The target was histidyl-tRNA synthetase from Bacteroidota, possibly a single domain of it.

Target sequence: MKYQRLSKEQFEILAEEFSKFLAVHGIDKPEWERLQSNDGDRVDELLDEFSDIIWKGVLSKVNYLENLSEHFIYLFSKEENGLELIAVEAQVAGLDLRTSEGFMWLKKNYLDDRVIYRRATKAYSEDPYIDLFELIQKGAVITKGELYLWFKDWLDKN

Starting nanobody, numbered sequentially along the chain: QVQLVESGGGLVQAGGSLRLSCAVSGRTSSIGSVGWFRQAPGKEREFVAGIRWSSDSTYVADSAKGRFTISRDNAKNSVYLQMDSLKPEDTALYYCAAQDESDRWDVPLPFLQDYWGQGTQVTVSS

Modelled complex:
């Protein structure tokens, strides 16, 4: 298994898709129930294979990830040769960038000397989807990249 | 897997010194960098000092420059933070953290670390 087995709740949400997956493997409902009783190793294999198919589908559509904390915004972009990062740190006591008030402060004060900008890159591992998966597991979320692109455009001009 | 265990924290008076230790074990050949971060109550973890595993190049955050020194002992797989001229604002939980070389970003940011220790408390009284 390359990624992570889906949760029970995720399998329930994807029940129709999982049934189609089983059908492609020649497994109807009675046979699935038989495997669950008699062949736990085969069940584990099928659950893992389906989970990896679902994860690959999700990861193939990722272009941008982000993570927000009280004082940091991490903005990731998937590029041909690696991941690019723009990190924004607001060194302001009591600020929480996860709130509307904190983010509004940043919108008004992005030129303040207490706002620190860093850029970095990381080469891909053998599998770029694993690199993205690990960021998601750490708490990054998939985005359309609007914030990344805004900061990138601004930083490239200045 | 890499495991990091901090030690050497404690209570010290302002102006004093303390030496923190980070024991590094497991697959230490894969490490790209090791560093110290700290977290004061109600704040996020912030970078303090780091050392690049391949070159022994060191770097220190502005708030600690001139007062803190990071070093390493390859024979013991240990990283040390010598903290001199301590101030009450240095009071925090101090963490050792590491990046794998294959996952190394060239910025010392908390979200980018691959391994964390449990932390050791440093308290500087006035």
């Amino acid at each position: 298994m390359k990624y992570q087995r889906l949760s029970k709740e995720q399998f329930e949400i994807l029940a129709e898709e999982f049934s189609k997956f089983l059908a492609v493997h020649g497994i109807d409902k009675p046979e699935w129930e038989r495997l669950q009783s008699n062949d736990g190793d085969r069940v584990d294999e099928l659950l893992d294979e389906f989970s990896d198919i679902i994860w690959k589908g999700v990861l193939s559509k990722v272009n941008y990830l982000e993570n927000l904390s009280e004082h940091f915004i991490y903005l990731f972009s998937k590029e041909e040769n690696g991941l690019e990062l723009i990190a924004v740190e607001a060194q302001v006591a009591g600020l929480d960038l996860r709130t509307s008030e904190g983010f509004m402060w940043l919108k008004k004060n992005y030129l303040d000397d207490r706002v620190i900008y860093r850029r970095a890159t990381k080469a891909y591992s053998e599998d770029p989807y694993i690199d993205l998966f690990e960021l998601i597991q750490k708490g990054a979320v998939i985005t359309k990249g609007e914030l990344y692109l805004w900061f990138k455009d601004w930083l490239d001009k200045n | 897997q890499v495991q990091l265990v901090e030690s050497g924290g404690g209570l010290v008076q302002a102006g004093g010194s303390l030496r923190l230790s980070c024991a590094v074990s497991g697959r230490t050949s894969s490490i790209g960098s090791v560093g110290w971060f700290r977290q004061a109550p109600g704040k996020e973890r912030e970078f303090v000092a780091g050392i690049r595993w391949s070159s022994d190049s060191t770097y220190v955050a502005d708030s600690a420059k001139g007062r803190f020194t990071i070093s390493r002992d390859n024979a013991k797989n240990s990283v040390y933070l010598q903290m001199d001229s301590l101030k009450p604002e240095d009071t925090a939980l101090y963490y050792c953290a590491a990046q794998d070389e294959s996952d190394r970003w060239d910025v010392p940011l908390p979200f980018l670390q691959d391994y964390w220790g449990q932390g050791t408390q440093v308290t500087v009284s006035s």

All structures and binding outcomes here are predictions, with no experimental measurements behind them.

In round 1, the CDR3 substitution V107P was strongly disfavored by the calculation. The binder's Val107 had rested against target residues Arg118 and Ala120, whereas the proline variant could not be placed reliably. Proline restricts the backbone and lacks an amide hydrogen, so it may have distorted the loop beside this target strand. The starting design remained the template, the best design so far and the basis for the next substitution.

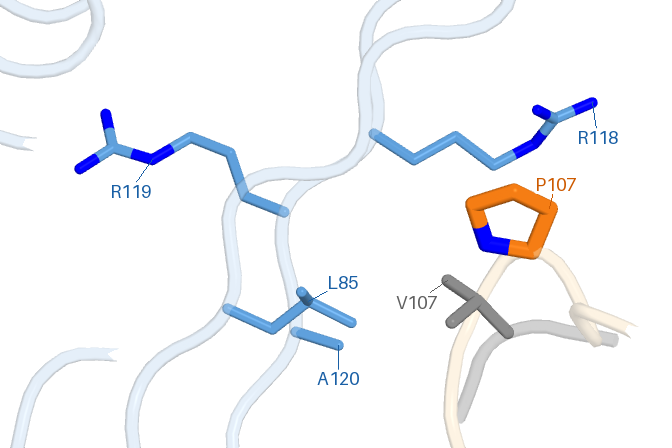
V107P laid onto the template's pose, with the old side chain in gray, the new one in orange and target residues Leu85, Arg118, Arg119 and Ala120 in blue. The close-ups each come from a single predicted structure, whose polar contacts are dashed; some don't hold up in repeat predictions, and the text doesn't count them.

Round 2 introduced F111L, which was predicted to bind far worse. Phe111 in CDR3 had contacted the target's Asn67, Tyr74, Phe76, Lys138, Gly139 and Ala140, with backbone hydrogen bonds to Tyr74 and Lys138. Leucine kept only the packing against Asn67 and Tyr74, suggesting that a smaller aliphatic group could not fill this partly aromatic site.

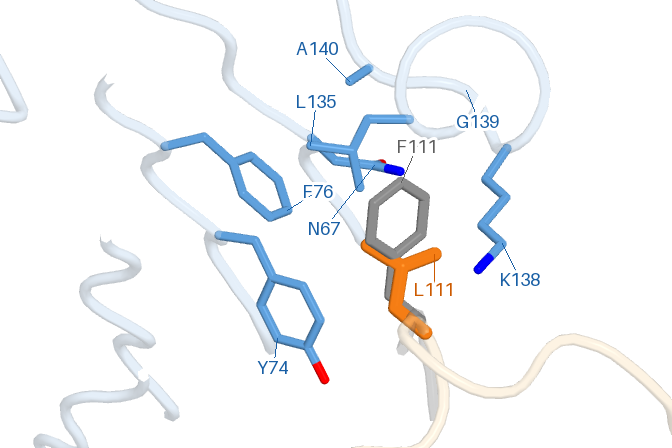
F111L among target residues Asn67, Tyr74, Phe76, Leu135 and Lys138.

D106S, in round 3, was predicted to be tolerated, with essentially no change. Asp106 in CDR3 had only grazed the target's Ala120, while serine bonded to the backbone of target Thr121 through both its main chain and its hydroxyl. Losses elsewhere, including the backbone bond from binder Phe111 to target Lys138, may have offset this gain. The substitution was not kept.

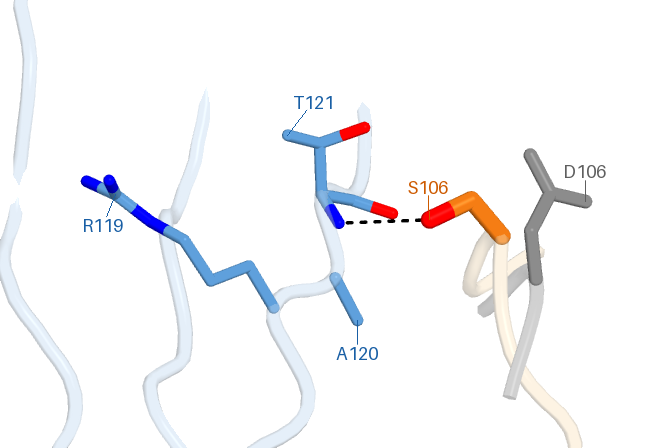
D106S beside target residues Arg119, Ala120 and Thr121.

In round 4, L109T was predicted to be severely damaging. Leu109 in CDR3 had lain against the target's Tyr74 and Arg118, and threonine reached only Tyr74. The binder's nearby Phe111 also lost its backbone hydrogen bonds to target Tyr74 and Lys138, so the shorter, β-branched side chain probably unsettled this whole stretch of the loop.

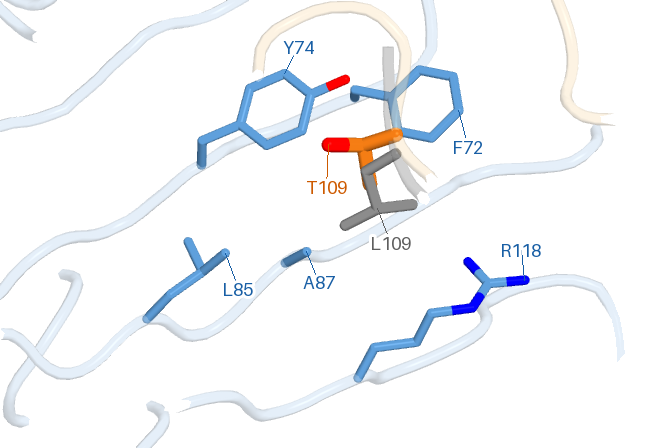
L109T with target residues Phe72, Tyr74, Leu85, Ala87 and Arg118.

The calculation favored D106T in round 5. Like serine, threonine hydrogen-bonded to the backbone of target Thr121, and the binder's Ser102 gained a backbone bond to target Lys122. Unlike serine, it also packed against Thr121. Its extra methyl group and its preference for an extended backbone plausibly suited pairing with the target strand. Although binder Leu109 lost its packing with target Arg118, and binder Phe111 its bond to target Lys138, this variant became the template.

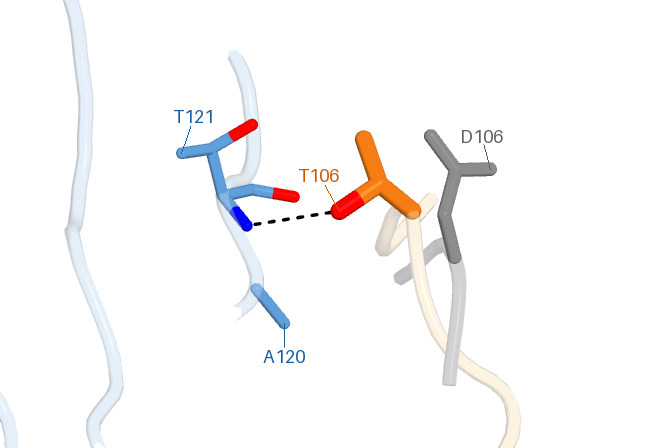
D106T next to target residues Ala120 and Thr121.

Round 6 added R104I, which was predicted to be advantageous and was carried forward with D106T. Arg104 in CDR3 had made only glancing contact with the target's Thr121, Lys122 and Ala123, and isoleucine was similarly peripheral. The contacts therefore did not explain the gain, although removing a positive charge near target Lys122 may have helped.

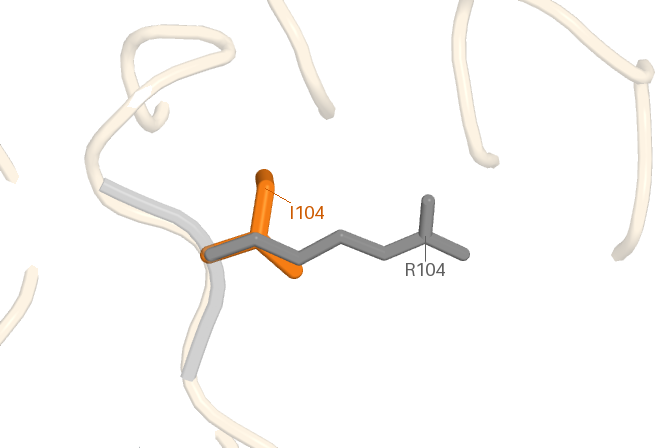
R104I, with no target residue near enough to be drawn.

In round 7, the F111H variant was predicted to bind much worse than the new template. Histidine touched the target's Phe72 and Tyr74 but gave up the contacts that phenylalanine had made with Asn67, Phe76, Lys138 and Ala140, along with the backbone bond to Tyr74. Taken with the leucine result, this suggested that the site required a ring both large and nonpolar.

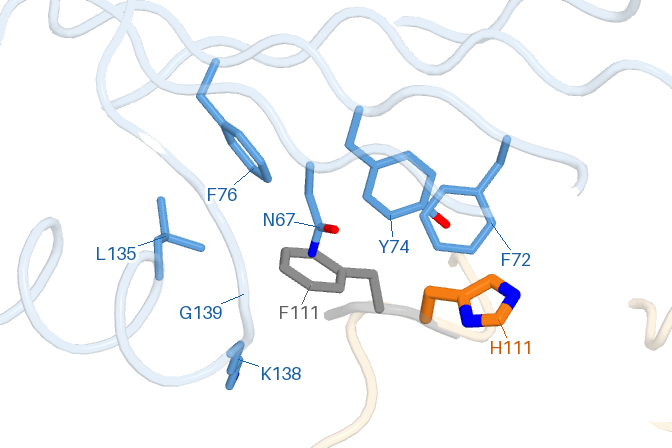
F111H among target residues Asn67, Phe72, Tyr74, Phe76 and Lys138.

W105I was heavily disfavored by the calculation in round 8. Trp105 in CDR3 had spanned a broad target patch formed by Phe76, Leu83, Leu85, Ala120, Thr121 and Lys122. With isoleucine, no dependable arrangement of the complex emerged. Hydrophobic character alone was apparently insufficient without the reach and flat surface of the indole ring.

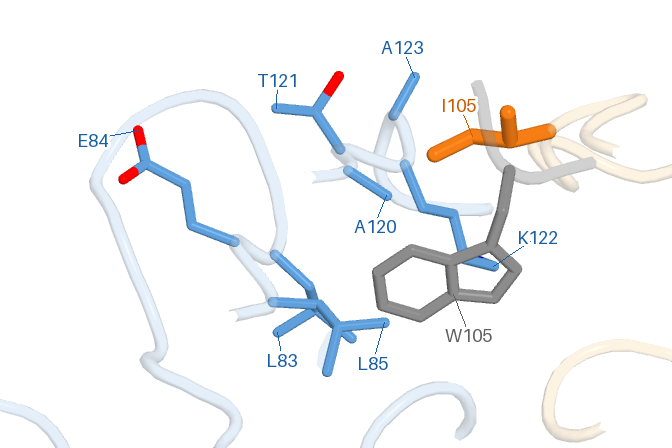
W105I laid onto the template's pose, near target residues Leu83, Leu85, Ala120, Thr121 and Lys122.

Round 9 tested W105Y, and the variant was predicted to bind far worse. Tyrosine preserved contact with the target's Phe76 and Lys122 but no longer covered Leu83, Leu85, Ala120 or Thr121. A single ring ending in a polar hydroxyl seemed a poor replacement for the fused rings of tryptophan on this largely nonpolar surface.

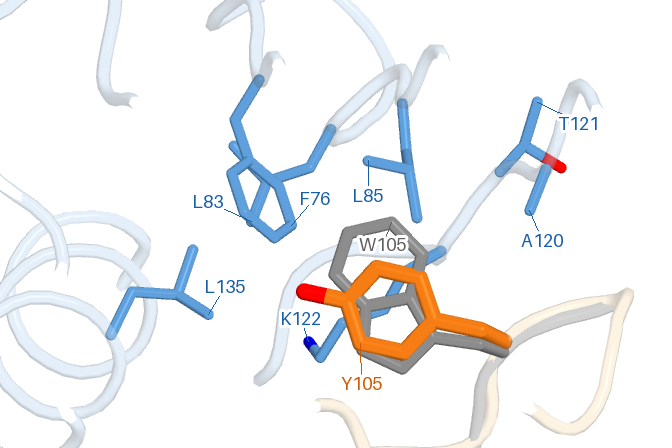
W105Y with target residues Phe76, Leu83, Leu85, Ala120 and Lys122.

In round 10, L112W was predicted to be highly damaging. In the template, CDR3 residue Leu112 nestled against the target's Phe76 and Leu85 and made a backbone hydrogen bond to target Lys138. The variant yielded no trustworthy binding geometry. Because the binder's Trp105 also lay against Phe76 and Leu85 of the target, there may have been no room for another indole.

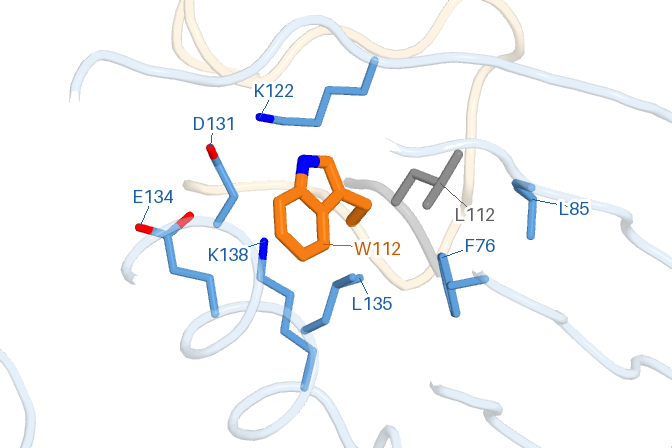
L112W among target residues Phe76, Leu85, Glu134, Leu135 and Lys138.

The calculation disfavored W105E in round 11. Glutamate left the patch that tryptophan had covered and touched target Arg119 instead, while the binder shifted and its Ser102 and Asp103 lost contacts with target Lys122. A carboxylate would be expected to suit that nonpolar patch poorly. The penalty was smaller than for isoleucine or tyrosine, perhaps because the shifted pose offered some replacement contacts.

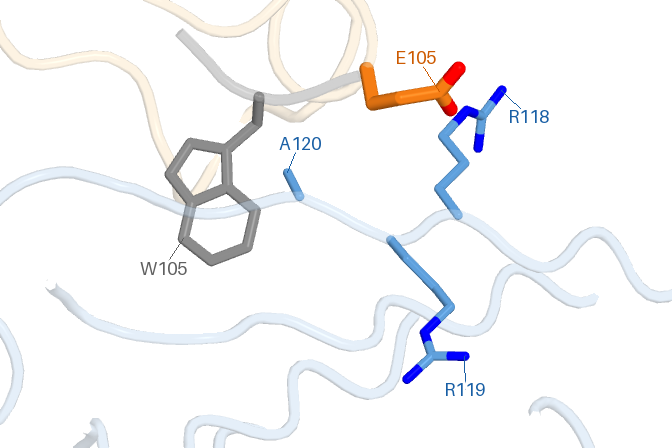
W105E, with the template laid onto the variant's pose, beside target residues Arg118, Arg119 and Ala120.

Q113R, in round 12, was predicted to bind far worse. Gln113 in CDR3 had merely brushed the target's Lys138 in the template, yet the arginine variant had no well-defined position on the target. So light a contact did not account for so large a loss. Repulsion from that lysine or a change in loop shape remained possible explanations.

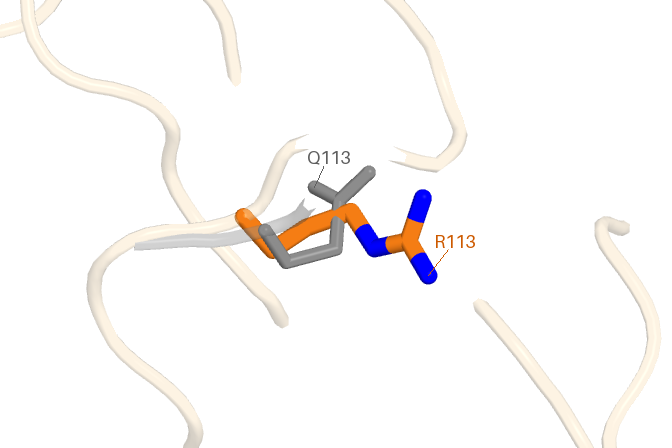
Q113R laid onto the template's pose, with no target residue close enough to be shown.

In round 13, W105Q was strongly disfavored by the calculation. The binder adopted a different pose, in which glutamine made no persistent contact with the target. A neutral polar side chain thus failed to replace the indole, as the aliphatic, smaller aromatic and acidic ones had, supporting the inference that the binder's Trp105 anchored the loop.

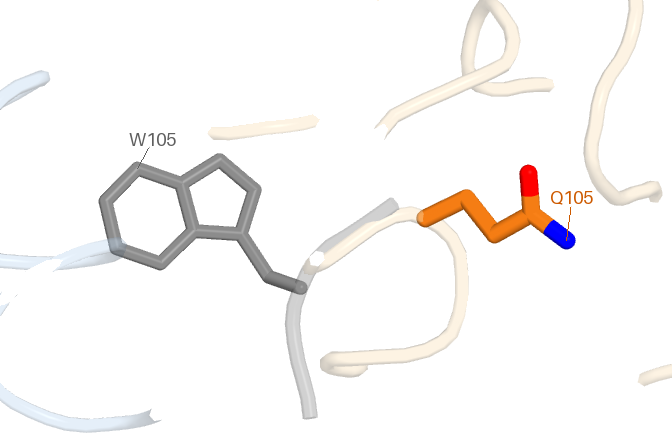
W105Q, with the template laid onto the variant's pose and no target residue near enough to be drawn.

Round 14 introduced T106G, which was predicted to be damaging. Glycine lost the packing and the hydrogen bonds that threonine had made with target Thr121, and the binder's Ser102 and Asp103 lost contacts with target Lys122. Glycine can form main-chain bonds in principle, so their disappearance suggested that threonine had also held the backbone in a suitable shape. The template retained Thr106.

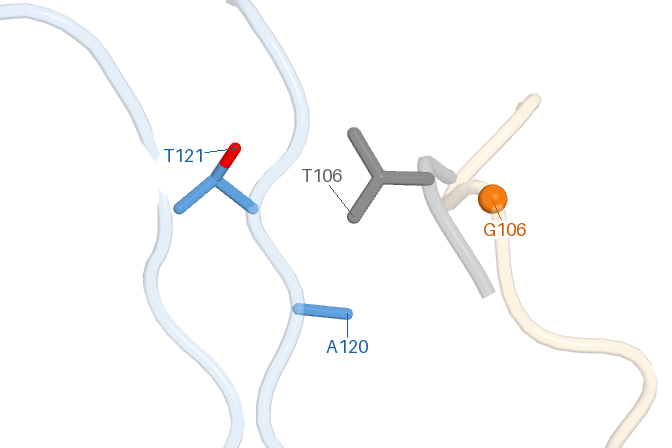
T106G next to target residues Ala120 and Thr121.

Much worse binding was predicted for D114M in round 15. Asp114 in CDR3 had formed a salt bridge with Lys138 on a target helix, and the methionine variant could not be positioned with any certainty. Methionine cannot supply that charge pairing, which probably helped to secure this end of the loop, although the aspartate may also have supported the loop's own fold.

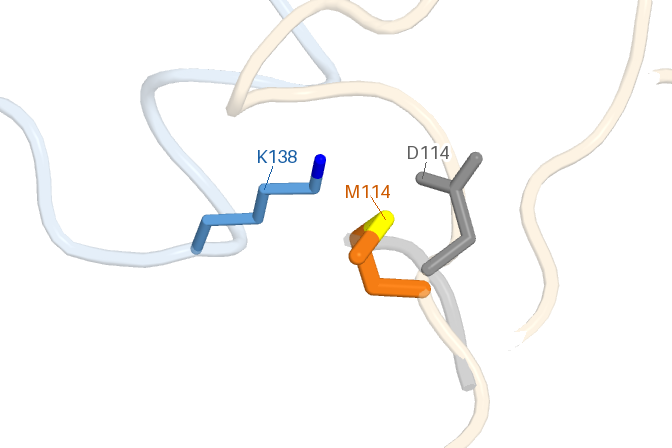
D114M laid onto the template's pose, beside target residue Lys138.

In round 16, L109I was predicted to be severely damaging. Isoleucine still contacted target Tyr74, as leucine had, but the backbone hydrogen bond from binder Phe111 to that tyrosine disappeared. Threonine had removed the same bond. Both replacements branch at the β-carbon, which suggested that side-chain shape at position 109 governed how the neighboring backbone sat.

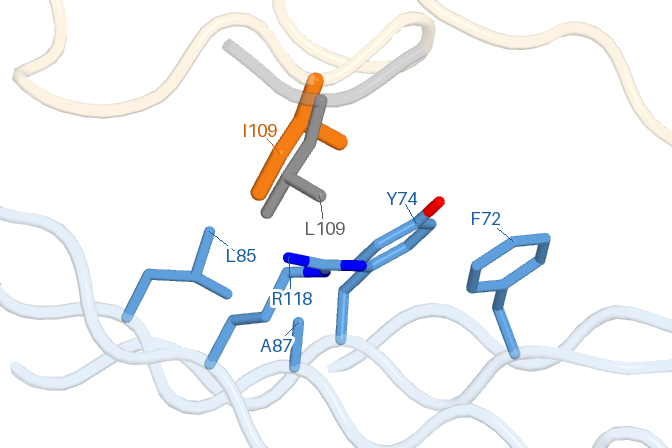
L109I with target residues Phe72, Tyr74, Leu85, Ala87 and Arg118.

I104E was predicted to be neutral in round 17, and the template kept isoleucine. Glutamate skimmed the target's Thr121 and Lys122 just as isoleucine had. Since an acidic and a hydrophobic side chain fared about equally, the earlier gain at this position more likely came from removing arginine than from any packing by isoleucine.

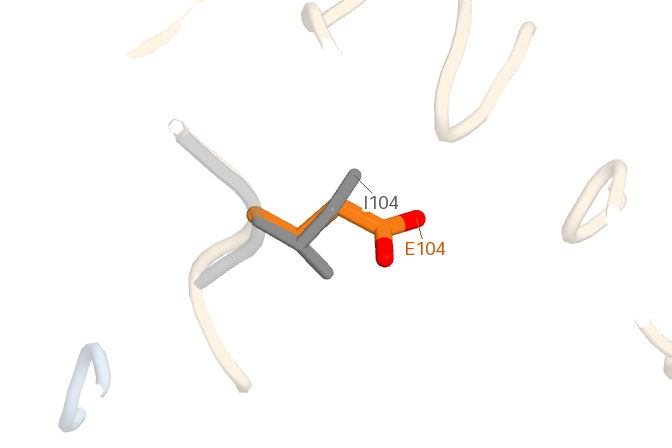
I104E, with no target residue close enough to be shown.

In round 18, D100K was favored by the calculation and was kept. Asp100 in CDR3 had made no lasting contact with the target, whereas lysine formed a salt bridge with Glu134 on the target helix. The longer, positive side chain probably helped by reaching an acidic residue that also lay close to the like charge of the binder's Asp103.

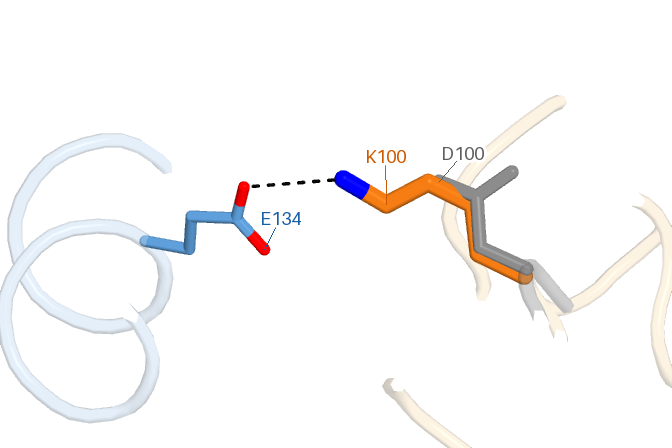
D100K beside target residue Glu134.

The best design overall combined D100K, R104I and D106T. It was predicted to bind far better than the starting nanobody, and its interface was modelled with confidence.

Final sequence: QVQLVESGGGLVQAGGSLRLSCAVSGRTSSIGSVGWFRQAPGKEREFVAGIRWSSDSTYVADSAKGRFTISRDNAKNSVYLQMDSLKPEDTALYYCAAQKESDIWTVPLPFLQDYWGQGTQVTVSS

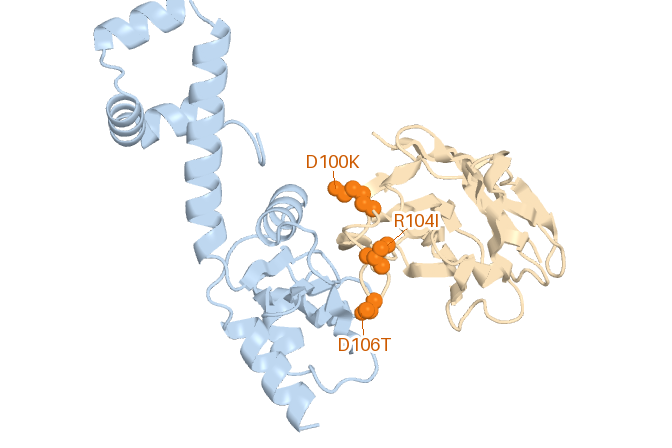
The whole final complex, with the target in pale blue, the binder in pale orange and the side chains changed by D100K, R104I and D106T as orange spheres.

Against this target, the predictions favored a CDR3 with a closely fitted hydrophobic core. On the binder, that meant tryptophan at 105 across the target patch around Phe76, Leu83 and Leu85, and phenylalanine at 111 against target Asn67, Tyr74, Phe76 and Lys138. Leucines at 109 and 112 and valine at 107 completed the packing. The predicted gains arose around this core, from threonine at 106 pairing with the target strand at Thr121, lysine at 100 meeting target Glu134, and isoleucine or glutamate in place of arginine at 104. Aspartate at 114 was favored as the partner of target Lys138.

The predictions argued against smaller or more polar side chains at binder positions 105 and 111, β-branching at 109 and a bulky ring at 112. They also disfavored glycine at 106, proline at 107, arginine at 113 and exchanging the acid at 114 for methionine. Even conservative substitutions in the core carried large predicted penalties, so the favored route was to preserve it and refine backbone pairing and charge at its edges.